Nanobody variants against a Fodinibius LytTR family protein

Target, a LytTR family DNA-binding domain-containing protein from Fodinibius (possibly just one domain of it): MENKQQAEKINGQVEQPYLNRILVKNSDKNIFVDVSEIRWIECSGNYLKLHLPEKSYMIRSSLKNLKSKLNPLQFVRIHRSWMVNINEVKEIEPWFSGDSKVILSDGKTLRMSRNYKDNLEKFTLN

Starting binder, a 123-residue nanobody: QVQLVETGGGLVQAGGSLRLSCAASGSISSVDEMGWFRQAPGKEREFVATIKMSSGSTYYADSVKGRFTISRDNGKNMVYLQMHSLKPEDTAIYYCAALEISKKNGVVFTVYWGQGTQVTVSS

Co-folded model of the target and the binder:
Amino acid sequence: MENKQQAEKINGQVEQPYLNRILVKNSDKNIFVDVSEIRWIECSGNYLKLHLPEKSYMIRSSLKNLKSKLNPLQFVRIHRSWMVNINEVKEIEPWFSGDSKVILSDGKTLRMSRNYKDNLEKFTLN
Amino acid sequence: QVQLVETGGGLVQAGGSLRLSCAASGSISSVDEMGWFRQAPGKEREFVATIKMSSGSTYYADSVKGRFTISRDNGKNMVYLQMHSLKPEDTAIYYCAALEISKKNGVVFTVYWGQGTQVTVSS
């Protein structure tokens, strides 16, 4: 009996429970997007916008569904409407309503809702 | 573009009251939230209170809840912070701030700051 958390072995790759690439399907073409290149992910209706440095892609999914397939030490939900690649976070500072301002490496800012602040505790060493 | 001017700061005895005013001018119809922040000497700036311009909903830092009230004058460009039961720990420069959220990409934030007004609470 195999554990559901054990990744399927595909083409000799090491077993991993998380996606390394996302297949983006649209009316014109299908492309693989490298998860490590995604800076942050935005929810808009029934779609997610995957933000990369110079481009973005849309997929039909929810943040809850995608979060379950991404490494939680790499992607963190910080708002009901977006999650961020923690490797892209440069600075976090106090904000309106007890929220936080999350500043990405390229200067892009995202709001972190106070209800999601606990999601960053796993990166704290004391 | 939004311009903010604070007034109402001053010296007050502990236990006293003070009302701060923030006059907003410019494109205030695009402002999503307004609020107050404060910075004490040697400390980082901290959030005090927020009001959402569309709903009138308010939120307060725990340290001021029950003592401070933020409000907006309907039909005028004024936001107020009524402060009661003031403590020496409330001594700081108080800044009015306005947050404009652009719906382009859902993530462009612009913050406008006032120049600040000093509040000093003597023991």

The site of interest on the target included a stretch of strand, E91 and E93 through P94, W95 and F96, running into a loop at S97 and G98. Other strands contributed W40, E42, W82, T109, L110 and R111, and a helix contributed R114. All structures and binding effects here were predicted, not measured, and may be mistaken.

Residues were numbered sequentially along each chain, not by an antibody scheme. Every edit was to the nanobody, and each variant was compared with the parent, meaning the best design up to that point. The starting nanobody had no reliably predicted position on the target.

Variant 1. Y59->R exchanged an aromatic residue in CDR2 for a long, positive one. With the parent's placement uncertain, the tyrosine had no known partner. The variant came out behind in the prediction. Its placement was uncertain too, so no contact accounted for the loss.

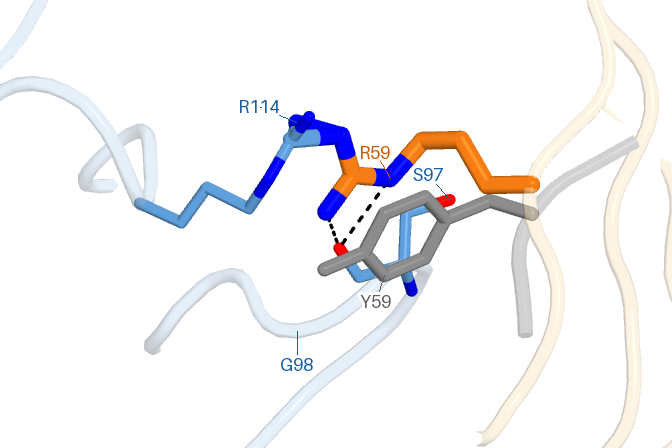
Binder Y59->R with target S97, G98 and R114, showing the old side chain in gray, the new one in orange and target residues in blue. The close-ups each come from a single predicted structure, whose polar contacts are dashed; the text goes by what most predictions agree on, which may be fewer bonds.

Variant 2. L99->A cut a CDR3 leucine, which had no established contacts, back to a methyl group. By the model, this nanobody was less likely to bind. It did not dock reliably, and the removal of hydrophobic surface was only a possible cause.

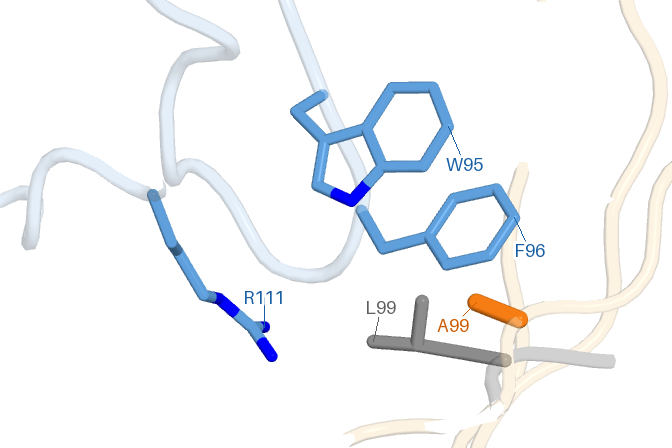
Binder L99->A with target W95, F96 and R111.

Variant 3. Y59->E put a negative charge in place of the same unassigned CDR2 tyrosine. The prediction left it about level with the parent, which was retained. Glutamate had fared better than arginine, but without a dependable complex the difference could not be tied to any charge on the target.

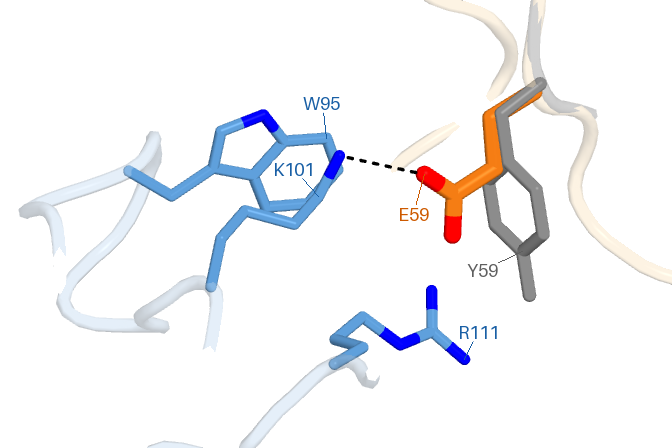
Binder Y59->E with target W95, K101 and R111, the old binder laid onto the new pose.

Variant 4. L99->I kept the size and hydrophobicity of the CDR3 leucine, whose partners were still unknown, but moved the branch nearer the backbone. It came out behind in the prediction, with no settled interface. Since alanine had also lost, leucine's particular shape may have mattered.

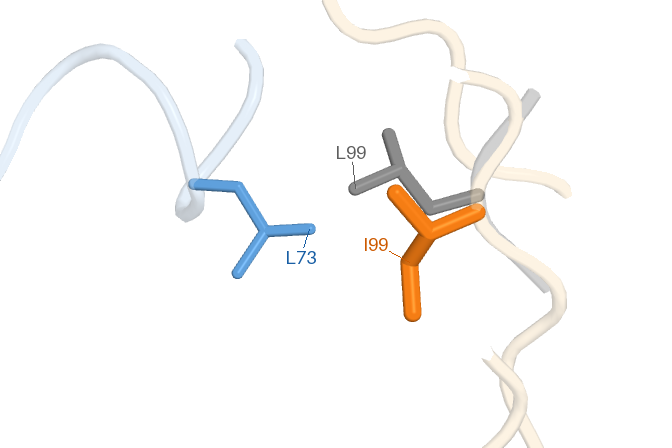
Binder L99->I with target L73, the old binder laid onto the new pose.

Variant 5. Y59->N replaced the CDR2 ring, still without an identifiable partner, with a short neutral amide. The model made binding less likely. The asparagine found no trustworthy contacts, leaving the result unexplained.

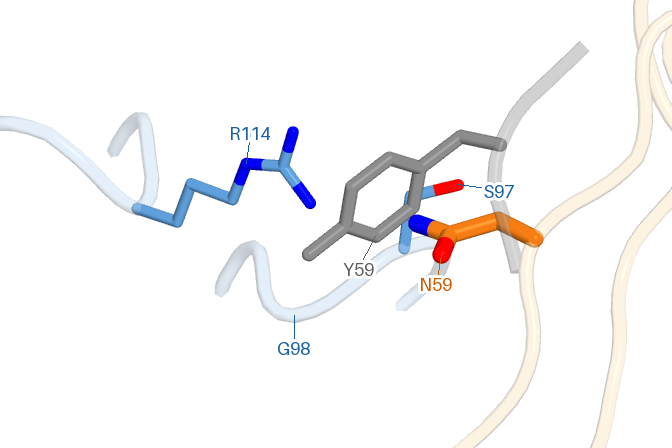
Binder Y59->N with target S97, G98 and R114.

Variant 6. G35->Y in CDR1 and A97->L in CDR3 enlarged two small residues, neither with defined target contacts. The pair fell behind the parent in the prediction, and docking remained uncertain. Crowding was conceivable, but neither edit could be blamed individually.

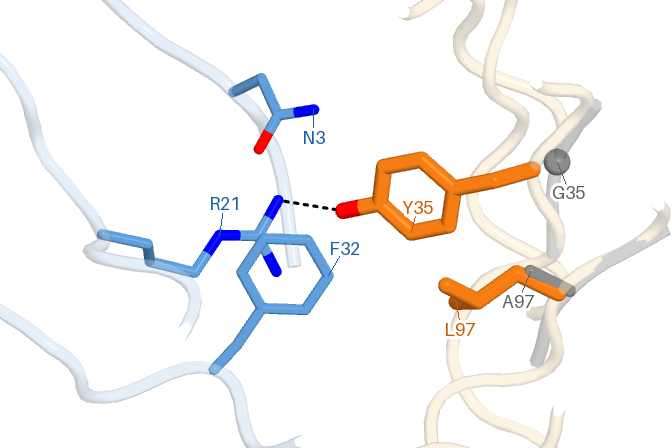
Binder G35->Y and A97->L with target N3, R21 and F32, the old binder laid onto the new pose.

Variant 7. Y59->R was combined with F109->T in CDR3, removing two aromatic rings that had no assignable partners. This variant was less likely to bind, by the model, and offered no reliable interface to inspect. The arginine had already lost on its own, so the threonine's effect stayed unclear.

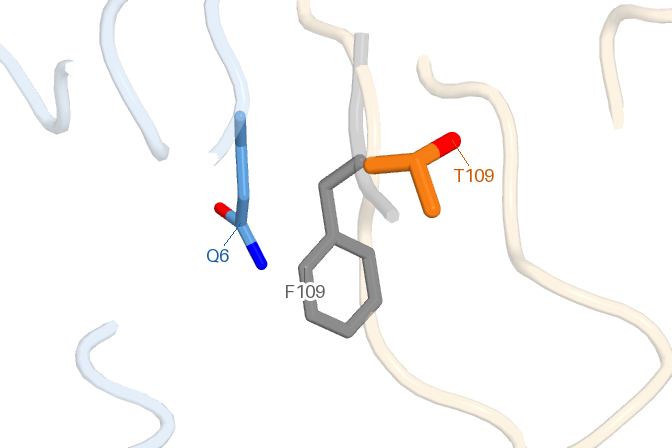
Binder F109->T with target Q6, the old binder laid onto the new pose.

Variant 8. G35->L in CDR1 and T50->I in CDR2 added hydrophobic bulk and removed a hydroxyl. What the old residues touched was unknown. The prediction put the variant behind. No firm placement emerged, and the effects of the two edits could not be separated.

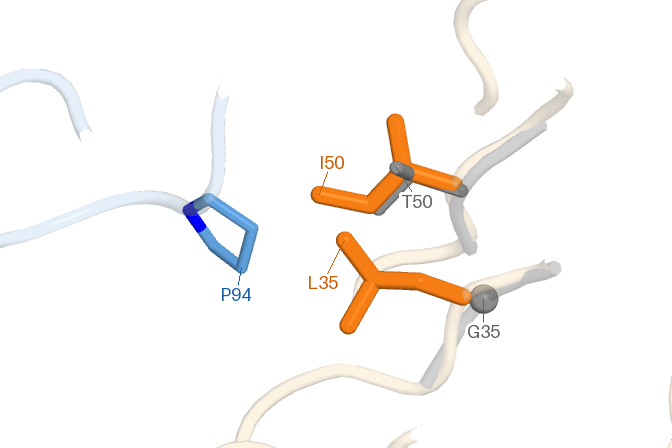
Binder T50->I and G35->L with target P94, the old binder laid onto the new pose.

Variant 9. G35->M gave the CDR1 glycine, which had no known contact, a long, flexible side chain. Binding became less likely, by the model. The complex was again unresolved, though this single edit suggested that bulk at binder position 35 was unwelcome in itself.

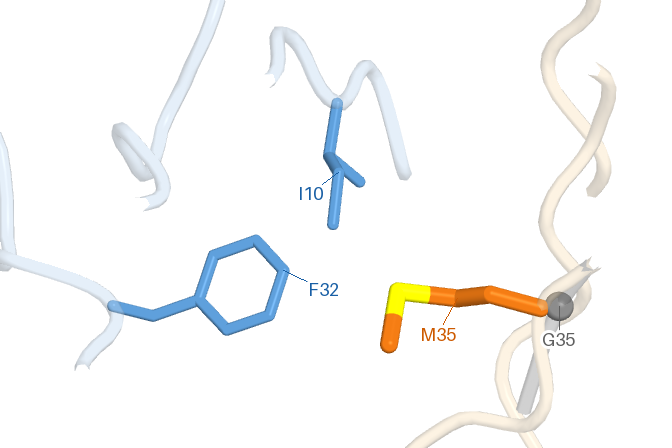
Binder G35->M with target I10 and F32.

Variant 10. E33->D in CDR1 and T50->S in CDR2 each removed one carbon while keeping the functional group. Neither old residue had a dependable partner. The variant came out ahead in the prediction and became the parent. The nanobody now had a well-defined position, with D33 and S50 both lying against target F96. D33 formed a hydrogen bond to target S97, and S50 formed one to that residue's backbone. The smaller side chains probably made room for the phenyl ring while bringing polar groups within reach of the loop beside it. The credit belonged to the pair, as neither edit was tried alone.

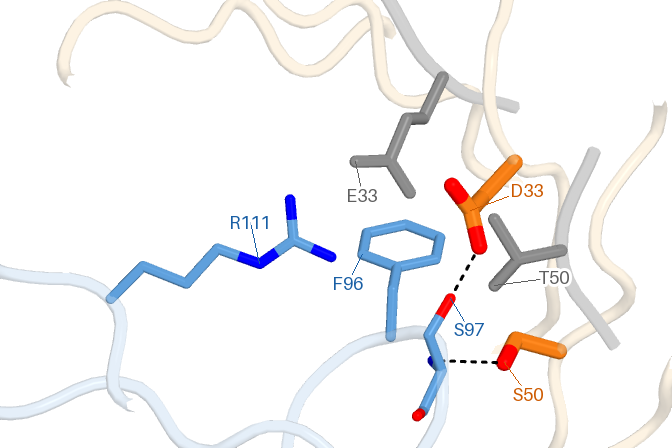
Binder E33->D and T50->S with target F96, S97 and R111.

Variant 11. S50->N put a larger polar group where the CDR2 serine had touched target F96 and hydrogen-bonded to the backbone of target S97. The model rated it less likely to bind, and the defined placement disappeared. An amide can also make hydrogen bonds, so its size or geometry was the likely problem.

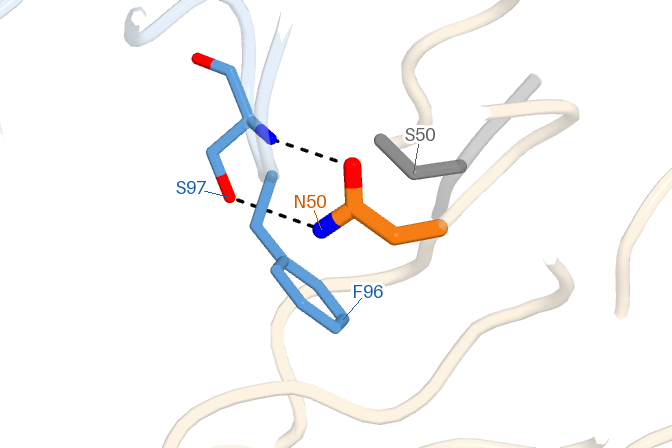
Binder S50->N with target F96 and S97.

Variant 12. V111->I added a carbon to a CDR3 valine that rested against target W95. It came out behind in the prediction. The model could no longer place the nanobody with confidence, suggesting that the fit beside the tryptophan had little spare room.

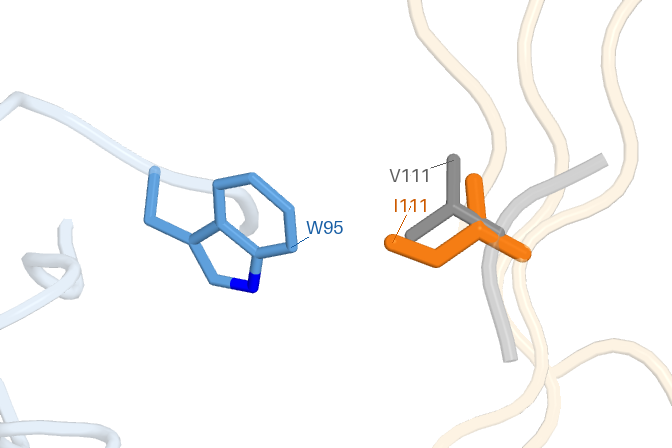
Binder V111->I with target W95.

Variant 13. S50->A removed only the hydroxyl from the serine that met target F96 and the S97 backbone. This variant was far less likely to bind, by the model, and had no stable placement. Alanine should have fitted the space, which pointed to the missing hydrogen bond. Read with the asparagine result, the position appeared to need both small size and a well-placed hydroxyl.

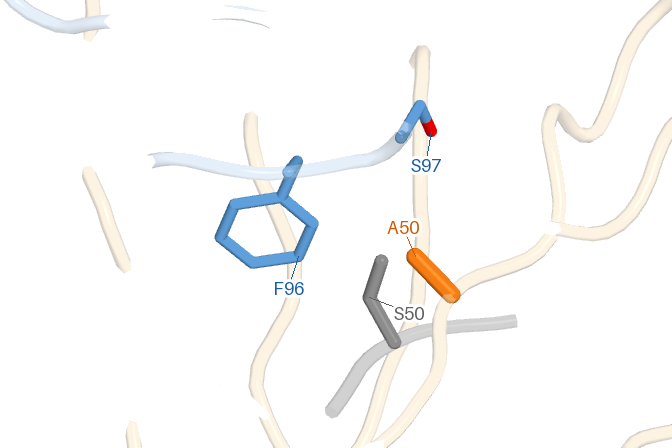
Binder S50->A with target F96 and S97.

Variant 14. G35->F introduced a ring at the CDR1 glycine, which only grazed target F96 in the parent. The prediction placed it far behind, and reliable docking was lost. The glycine probably left a hollow for the target's ring, which a side chain would fill. That reading was consistent with the earlier losses involving methionine, leucine and tyrosine here.

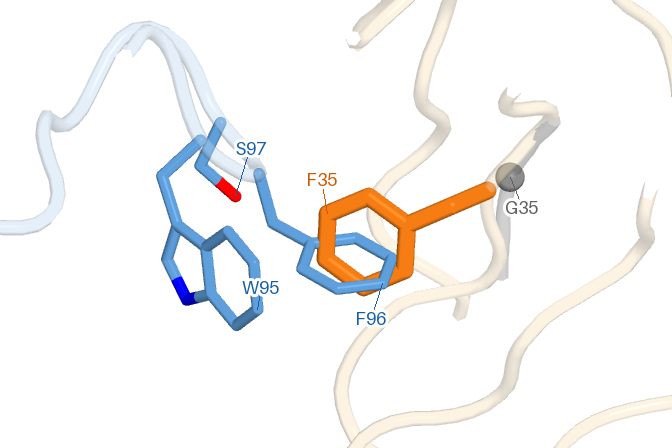
Binder G35->F with target W95, F96 and S97, the variant laid onto the earlier design's pose.

Variant 15. Y59->T shortened the CDR2 tyrosine, which in this parent lay across target S97 and G98. By the model, binding was much less likely. No dependable interface remained. A broad ring may have covered this small-residue loop in a way threonine could not. Glutamate's earlier tie did not contradict this, since it came in a parent that lacked a defined interface.

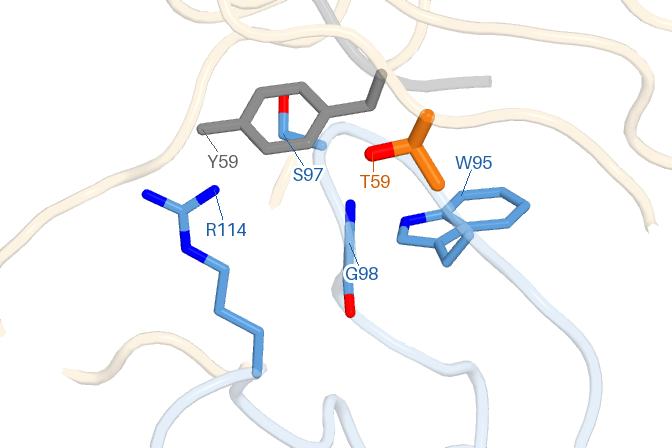
Binder Y59->T with target W95, S97, G98 and R114.

Variant 16. S102->D added a negative charge at a CDR3 serine that made no consistent contact with the target. It came out far ahead in the prediction and was carried forward. The aspartate made no consistent contact either, but its neighbors did: binder I101 now lay against target R111, and the backbone of binder G106 hydrogen-bonded to the same arginine. Framework E44 also came close to target E91, a potentially repulsive pairing that did not prevent the gain. The effect seemed indirect, perhaps through a better-ordered CDR3 or a general attraction toward the arginine.

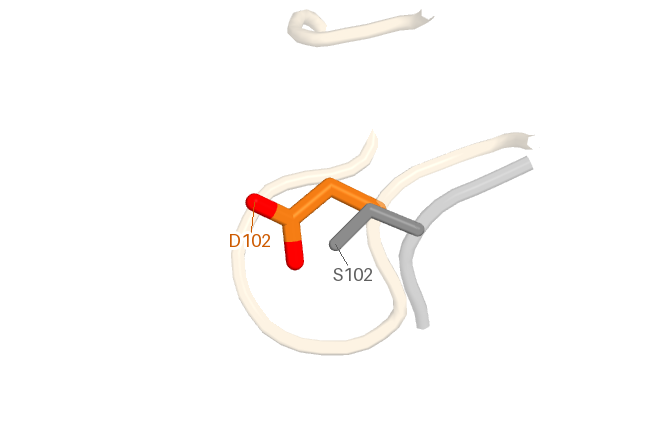
Binder S102->D, with no target residue close enough to be drawn.

Variant 17. G106->P stiffened CDR3 at the glycine whose backbone hydrogen-bonded to target R111. The variant was more likely to bind, by the model, and replaced the parent. Proline kept the bond, as its carbonyl can still accept one, while binder V107 lost its contact with target E42. Restricting the backbone may have held the loop in a shape suited to the arginine.

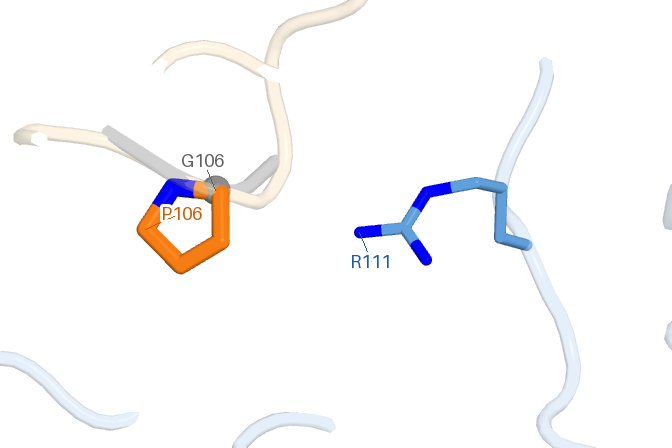
Binder G106->P with target R111.

Variant 18. V107->L lengthened a CDR3 valine that sat against target W40 and W82. It came out behind in the prediction, so the valine stayed. Leucine kept both tryptophans and also reached target E42, but binder F109 lost contact with target W95 and T109. The larger side chain probably shifted the loop, gaining a poorly matched acidic neighbor at the expense of aromatic packing.

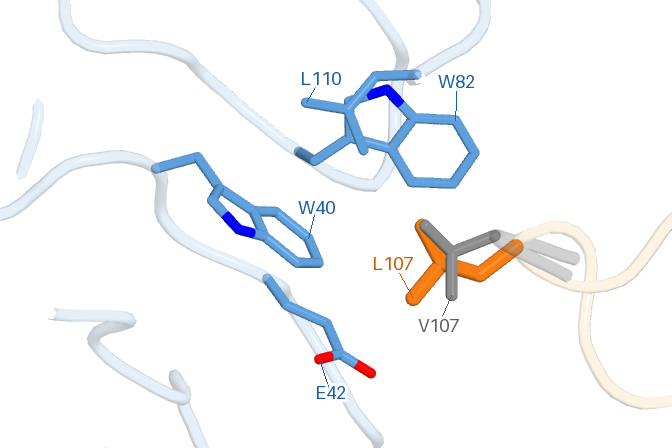
Binder V107->L with target W40, E42, W82 and L110.

The best design was variant 17, carrying E33->D, T50->S, S102->D and G106->P. It had a confidently modelled interface and came out far ahead of the start in the prediction.

Final binder: QVQLVETGGGLVQAGGSLRLSCAASGSISSVDDMGWFRQAPGKEREFVASIKMSSGSTYYADSVKGRFTISRDNGKNMVYLQMHSLKPEDTAIYYCAALEIDKKNPVVFTVYWGQGTQVTVSS

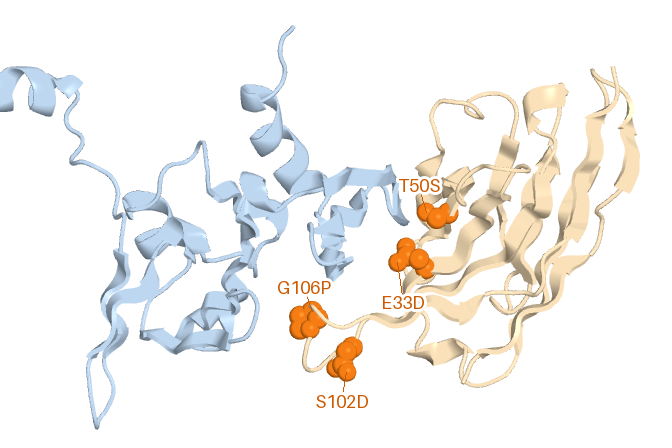
The whole final complex, with the target in pale blue, the binder in pale orange and side chains that differ from the start as orange spheres.

The predictions favored a binder that enclosed target W95 and F96 in a close-fitting, largely hydrophobic surface. Framework F37 and CDR3 V111 met both rings. Binder F47 covered target P94 and W95, binder F109 met target W95, T109 and R111, and binder A97 and L99 lined target F96. At the neighboring loop, the favored residues were short and polar, with binder D33 and S50 hydrogen-bonding to target S97. Binder K52 added a bond to that serine, and the ring of binder Y59 spanned target S97, G98 and R114. The framework residues and K52 were never varied, so their roles rested on modelled contacts alone.

In CDR3, the predictions favored aspartate at 102 and proline at 106, with I101 and the P106 backbone engaging target R111, and a compact V107 against target W40 and W82. They disfavored bulk at binder G35, larger side chains at V107 and V111, alanine or isoleucine at L99, loss of the Y59 ring once the interface had formed, and either enlarging S50 or removing its hydroxyl. Binder E44 remained near the like charges of target E91 and E93, and whether relieving that would help was untested.